User: How can a nanobody grip a site that combines positively charged helical side chains with a loop whose backbone needs hydrogen-bond partners? The target is the uncharacterized Haemophilus influenzae protein HI_1250.

Target: MFNLKREHFRDDYLYRFYQYGDTHSKIPSNLYKVLARKLDMISASENINDLRSPPANHLELLEPKENKIYSIRVNKQYCLIFKYENNEVNNLYLDPHSYNL

Starting nanobody: EVQLVESGGGVVQPGGSLRLSCAASGFTISDYAMYWYRQAAGIERELIARIRILGKTDYVDSVKGRFTISRDNSENTMYLQMNSLRAEDTGLYYCAKSGDYEDDSSSGKIWGQGTLVTVSS

Here is the predicted structure of the unmutated complex.
């Protein structure tokens, strides 16, 4: 099982939420349970295709595809963005949806 | 207002068991990570157990296999089952709610007042 460490995250606040459950103003309280679930899915994955389930993840390889940057949906507004290569997650961050905040 | 009230402490012999309770009010415990800490005389508080938002548990090595953290979301209460108690487990036991990352005061955690556990022959 893959366990996420601080170096896998872009932002310290997201690591602290993952590891310690610490709150932050960038994480709405109604997101806590679904975000925790999505972070646990990433942590438990053995390859990128594990993240295609459930379909609600809407796993997407972002352009340009050679950079191996993926997105999964957290809710209607938020996604998790990360590089996934050689069974390793890097630069993981929480992103509000691009069009309307 | 947010409150945590610990109970269940007492005096037990080595090898004995106790179950501690942490009754929460003012918030829903299943929305936050919750913790057990202990403090022996002359020592800083130490984290001993955590239950995460989705129910996964973590323990420090010194209590792993002997202590079990759990919660009852319908009663808004967290528990610590302590088995095979040792003299070095003596101390004041606190429950805590996860902190706010942006709050600088003492990690931002909310604490109870503690319940005393004494393990002596």
């Amino acid at each position: 099982m893959f366990n996420l460490k601080r170096e896998h995250f872009r932002d310290d606040y997201l690591y602290r939420f993952y590891q310690y459950g610490d709150t932050h103003s960038k994480i709405p309280s109604n997101l806590y349970k679904v975000l925790a679930r999505k972070l646990d899915m990433i942590s438990a994955s053995e390859n990128i295709n594990d993240l295609r389930s459930p379909p609600a993840n809407h796993l997407e390889l972002l352009e340009p595809k050679e950079n191996k940057i993926y997105s999964i949906r957290v809710n209607k507004q938020y996604c998790l963005i990360f590089k996934y290569e050689n069974n390793e997650v890097n630069n993981l961050y929480l992103d509000p949806h691009s069009y309307n905040l | 207002e947010v409150q945590l009230v610990e109970s269940g402490g007492g005096v037990v012999q080595p090898g004995g068991s106790l179950r501690l309770s942490c009754a929460a009010s003012g918030f829903t415990i299943s929305d936050y990570a919750m913790y057990w800490y202990r403090q022996a005389a002359g020592i800083e508080r130490e984290l001993i157990a955590r239950i995460r938002i989705l129910g996964k548990t973590d323990y420090v090595d010194s209590v792993k296999g002997r202590f079990t953290i759990s919660r009852d979301n319908s009663e808004n209460t967290m528990y610590l089952q302590m088995n095979s108690l040792r003299a070095e487990d003596t101390g004041l036991y606190y429950c805590a709610k996860s902190g706010d990352y942006e709050d600088d005061s003492s990690s931002g955690k909310i604490w109870g007042q503690g319940t005393l556990v004494t393990v002596s022959s």

Expert: It needs to match both charge and shape. Initially, binder D31 pairs with target K33, binder I53 and L54 rest against the helices, and CDR3 follows the target loop around T23. Numbering is sequential along each chain, not an antibody scheme. All structures and binding effects here are computed, with no experimental test.

User: What does K56->H do in the binder's CDR2?

Expert: The predicted effect is negative. K56 has no consistent target contact, yet with histidine the model cannot place the binder reliably. The contacts do not explain this, and the starting design remains the baseline.

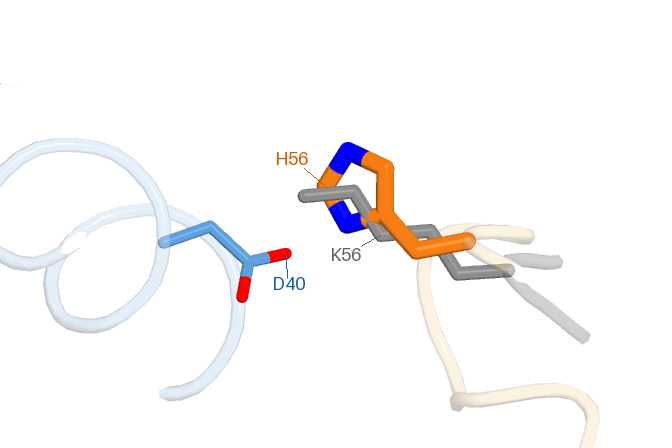
Binder K56->H near target D40, with the old side chain gray, the new one orange and target residues blue. Here and below, any dashes link polar atoms that lie close in one sampled model; a bond that most other predictions lack is treated as absent in the text.

User: And E102->S in CDR3?

Expert: This design is predicted to bind more tightly and becomes the baseline. Glutamate lies against target H24 and S25 and hydrogen-bonds to S25, whereas serine only grazes them. However, binder D100 gains a hydrogen bond to target T23. Binder Y101 leaves target D12 and Y13, meets D22 and forms a backbone hydrogen bond with S25. The smaller, neutral residue may let its neighbors settle along the target loop.

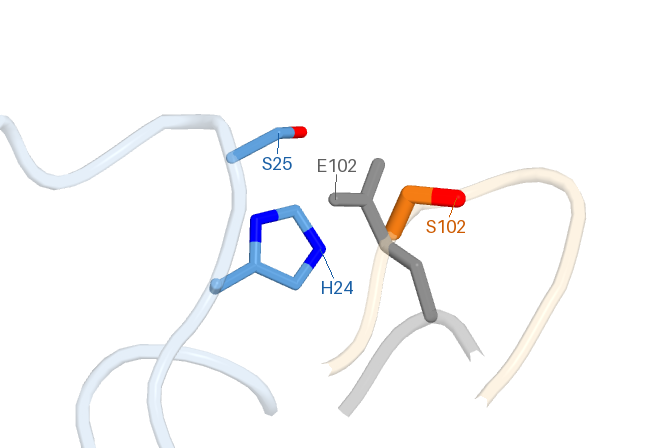
Binder E102->S beside target H24 and S25.

User: What about Y32->H together with S98->N?

Expert: By the model, the pair is far less likely to bind, so the baseline stays. Binder Y32 in CDR1 leans on target T23 and Y32, while binder S98 in CDR3 hydrogen-bonds to the backbone of target G21. The variant has no dependable pose. Lost aromatic surface or crowding at the loop could be responsible, but this step cannot separate them.

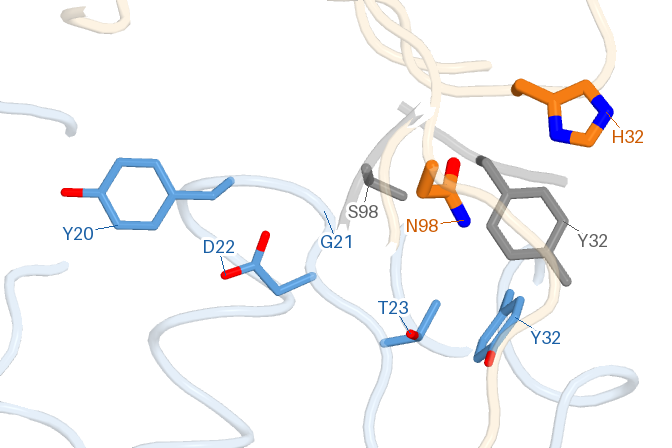
Binder Y32->H and S98->N with target Y20, G21, D22, T23 and Y32.

User: How does D100->E fare in CDR3?

Expert: It is predicted to destabilize the complex and is dropped. Aspartate hydrogen-bonds to target T23, while glutamate leaves the binding geometry uncertain. Their charge is the same, so the extra length is the likely problem.

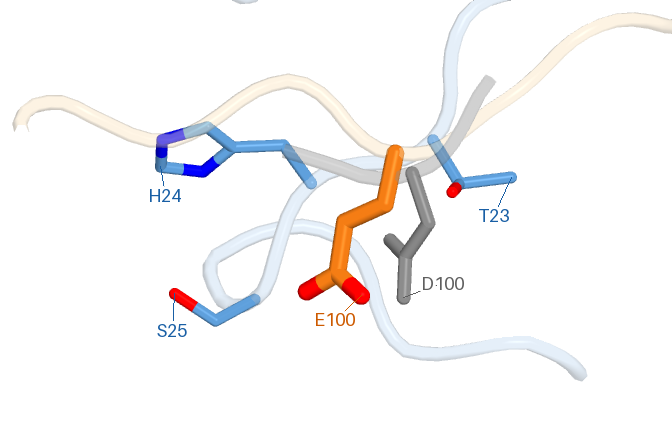
Binder D100->E near target T23, H24 and S25.

User: What happens with L54->Y in CDR2?

Expert: Binding is predicted to weaken, so leucine stays. It nestles against target K33, A36 and R37, where alanine and the hydrocarbon stems of the basic residues offer a nonpolar surface. Tyrosine yields no trustworthy placement, perhaps because its ring is too bulky there.

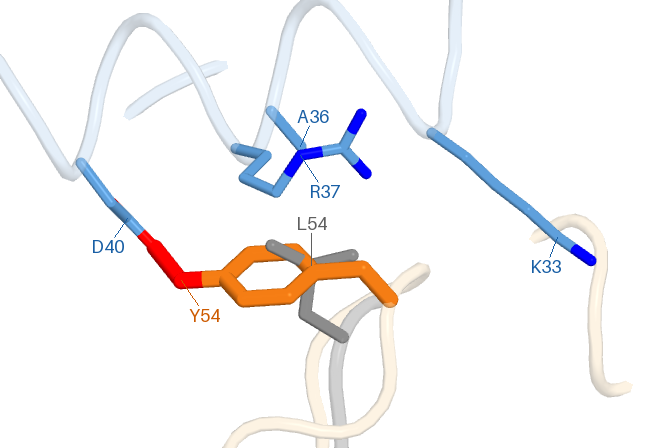
Binder L54->Y with target K33, A36, R37 and D40.

User: Suppose a step combines S102->E and S106->P in CDR3?

Expert: The predicted effect is strongly negative, and neither edit is kept. Binder S102 skims target H24 and S25, and binder S106 has no lasting contact. The variant's contacts are uncertain. Restoring glutamate undoes an earlier gain, and proline may also distort CDR3, though its share is unknown.

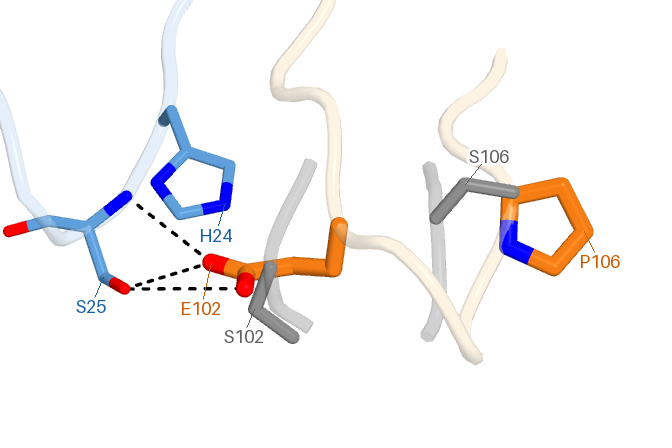
Binder S102->E and S106->P, shown with target H24 and S25.

User: And D31->L with S106->V?

Expert: That combination is predicted to bind much more weakly, leaving the baseline unchanged. Leucine cannot make the salt bridge from binder D31 in CDR1 to target K33, and no convincing pose emerges. Losing the charge is a plausible cause, but valine could also matter, even though S106 has no regular partner on the target.

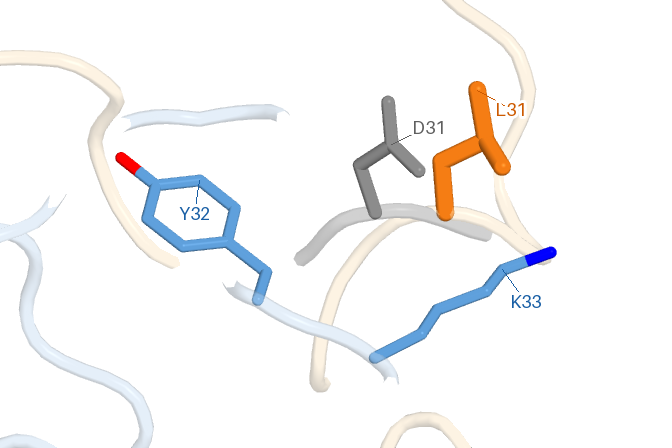
Binder D31->L beside target Y32 and K33.

User: What does R52->F do in CDR2?

Expert: It is predicted to destabilize the complex severely and is discarded. Arginine only brushes target Y18, yet with phenylalanine the binder's position is unresolved. So light a contact does not explain so large an effect.

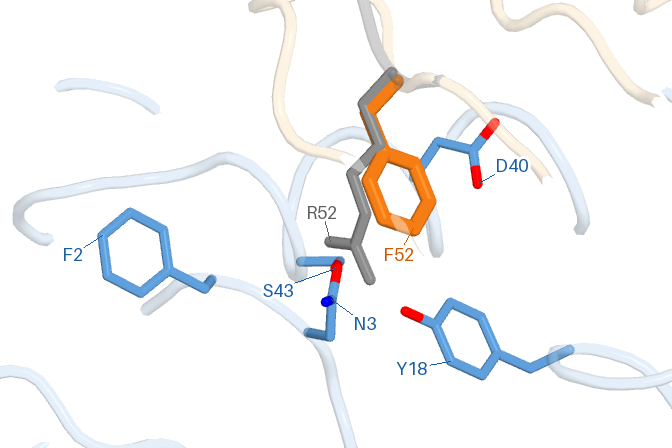
Binder R52->F with target F2, N3, Y18, D40 and S43, the old binder overlaid on the new pose.

User: How about S98->N with S102->D?

Expert: The model makes binding far less likely, so both serines stay. Binder S98 bonds to the backbone of target G21, and binder S102 lightly meets target H24 and S25. Their replacements cannot be located with confidence. Both designs containing N98 fare badly, which casts suspicion on it, but acidity at 102 may also contribute.

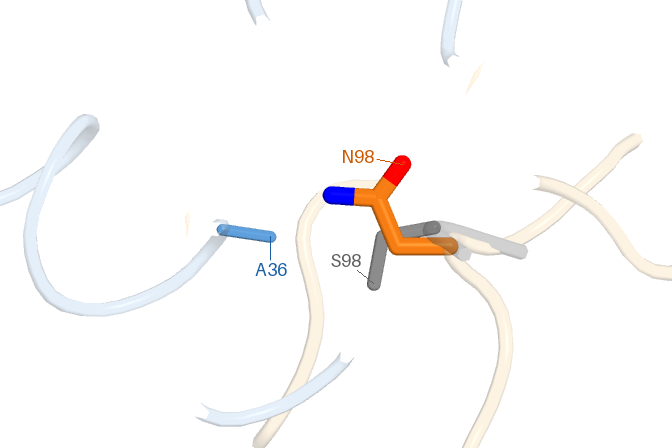
Binder S98->N with target A36, the old binder overlaid on the new pose.

User: What follows from G99->S in CDR3?

Expert: Much weaker binding is predicted, and the baseline holds. Glycine's backbone hydrogen-bonds to target D22 and T23, while the serine variant has no reliable arrangement. Serine has the same backbone groups, so the contacts alone give no explanation.

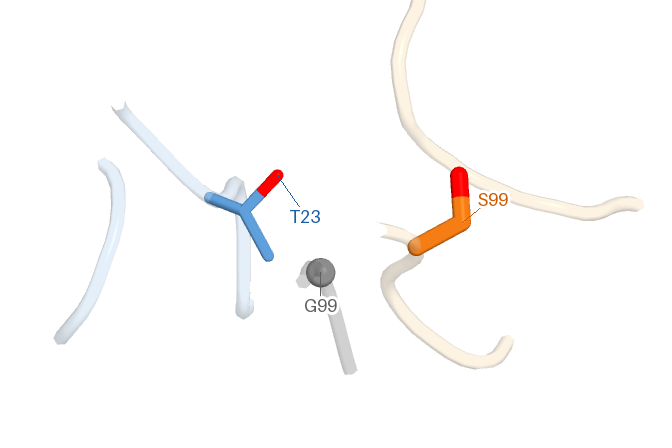
Binder G99->S with target T23, the old binder overlaid on the new pose.

User: And G99->Q?

Expert: The predicted effect is positive, so Q99 joins S102 in the baseline. Glutamine keeps the bond to target D22 and the backbone pairing with T23. Binder Y101 gains packing against target R16, and binder S102 bonds to the backbone of target S25. Meanwhile, binder D100, Y101 and D103 lose their links to target T23, S25 and K26, respectively. The gain may reflect this rearrangement, and size alone cannot explain why glutamine outperforms serine.

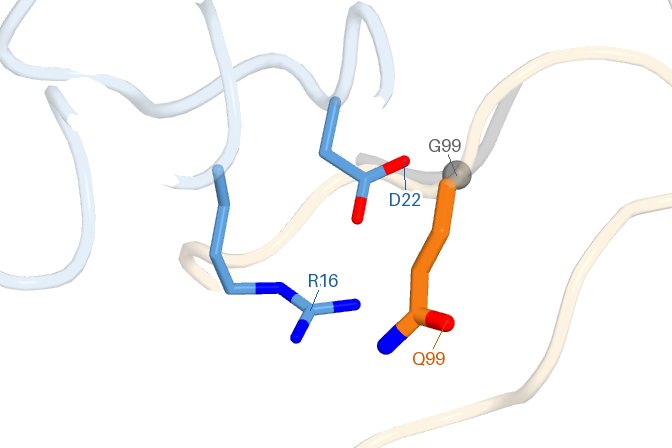
Binder G99->Q near target R16 and D22.

User: What about S30->D in CDR1 with Q99->G?

Expert: Predicted binding is about unchanged, and the baseline keeps S30 and Q99. Serine scarcely reaches target K33, whereas aspartate forms a salt bridge to it as binder D31 loses its own. Glycine restores the earlier CDR3 contacts. Since Q99 helps on its own, D30 may be offsetting its removal.

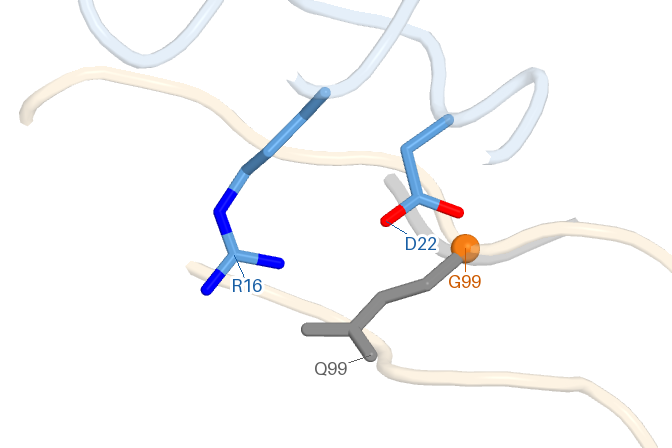
Binder Q99->G near target R16 and D22.

User: And S30->D with S102->H?

Expert: Together they are predicted to stabilize the complex, and both enter the baseline. Binder D30 and D31 now each form a salt bridge with target K33. Histidine gives up serine's hydrogen bonds to target S25 and only grazes H24, but binder Q99 settles against target D22 and binder D100 regains its bond to target T23. The added charge pairing plausibly helps, although this step isolates neither edit.

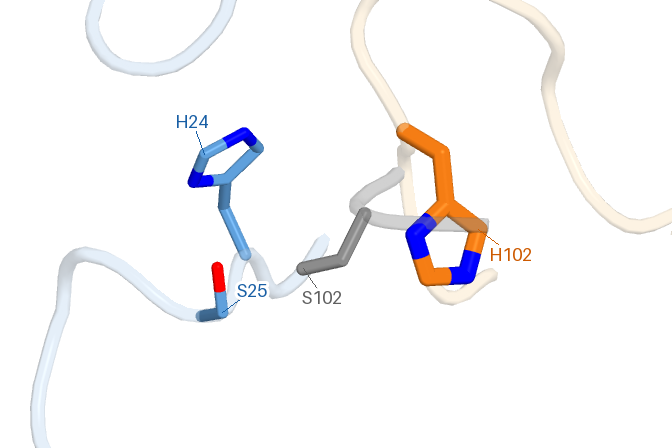
Binder S102->H beside target H24 and S25.

User: What does D100->E do on this baseline?

Expert: It is predicted to bind far more weakly, so aspartate stays. The hydrogen bond to target T23 gives way to glancing contact with T23 and S25, and binder Q99 loses its backbone bond to target D22. Again, the longer side chain seems to fit this loop poorly.

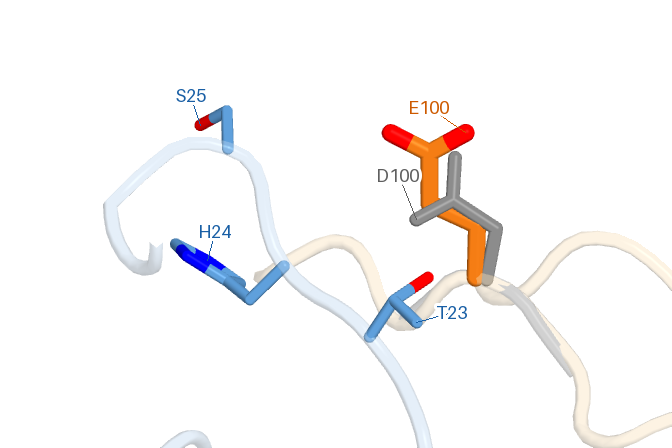
Binder D100->E with target T23, H24 and S25.

User: Which design comes out best overall?

Expert: The one carrying S30->D, G99->Q and E102->H relative to the start: EVQLVESGGGVVQPGGSLRLSCAASGFTIDDYAMYWYRQAAGIERELIARIRILGKTDYVDSVKGRFTISRDNSENTMYLQMNSLRAEDTGLYYCAKSQDYHDDSSSGKIWGQGTLVTVSS

It is predicted to bind much more tightly than the starting nanobody, with moderate confidence in the modeled interface.

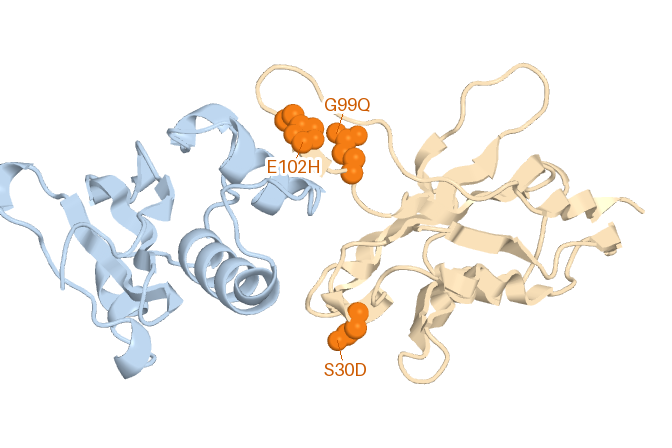
The final complex, with the target pale blue, the binder pale orange and side chains that differ from the start as orange spheres.

User: So what does this target want from a binder?

Expert: At the helices, the predictions favor acidic binder residues at 30 and 31 facing target K33, with aliphatic I53 and L54 covering target F17, K33, A36 and R37. Binder R50, Y35 and S98 supply hydrogen bonds to the target backbone at Q19, Y20 and G21, and binder Y32 lays its ring against target T23 and Y32.

Along the loop, they favor binder Q99 and Y101 pairing their backbones with target T23, a short aspartate at 100 bonding to that same threonine, and the aromatic Y101 resting against target R16, D22 and H24. Serine or histidine appears to suit binder position 102 better than an acid.

They disfavor binder E100, Y54, S99, F52 and H56. The evidence against L31, H32, N98, D102, P106 and V106 is less direct, because each appears only alongside another edit.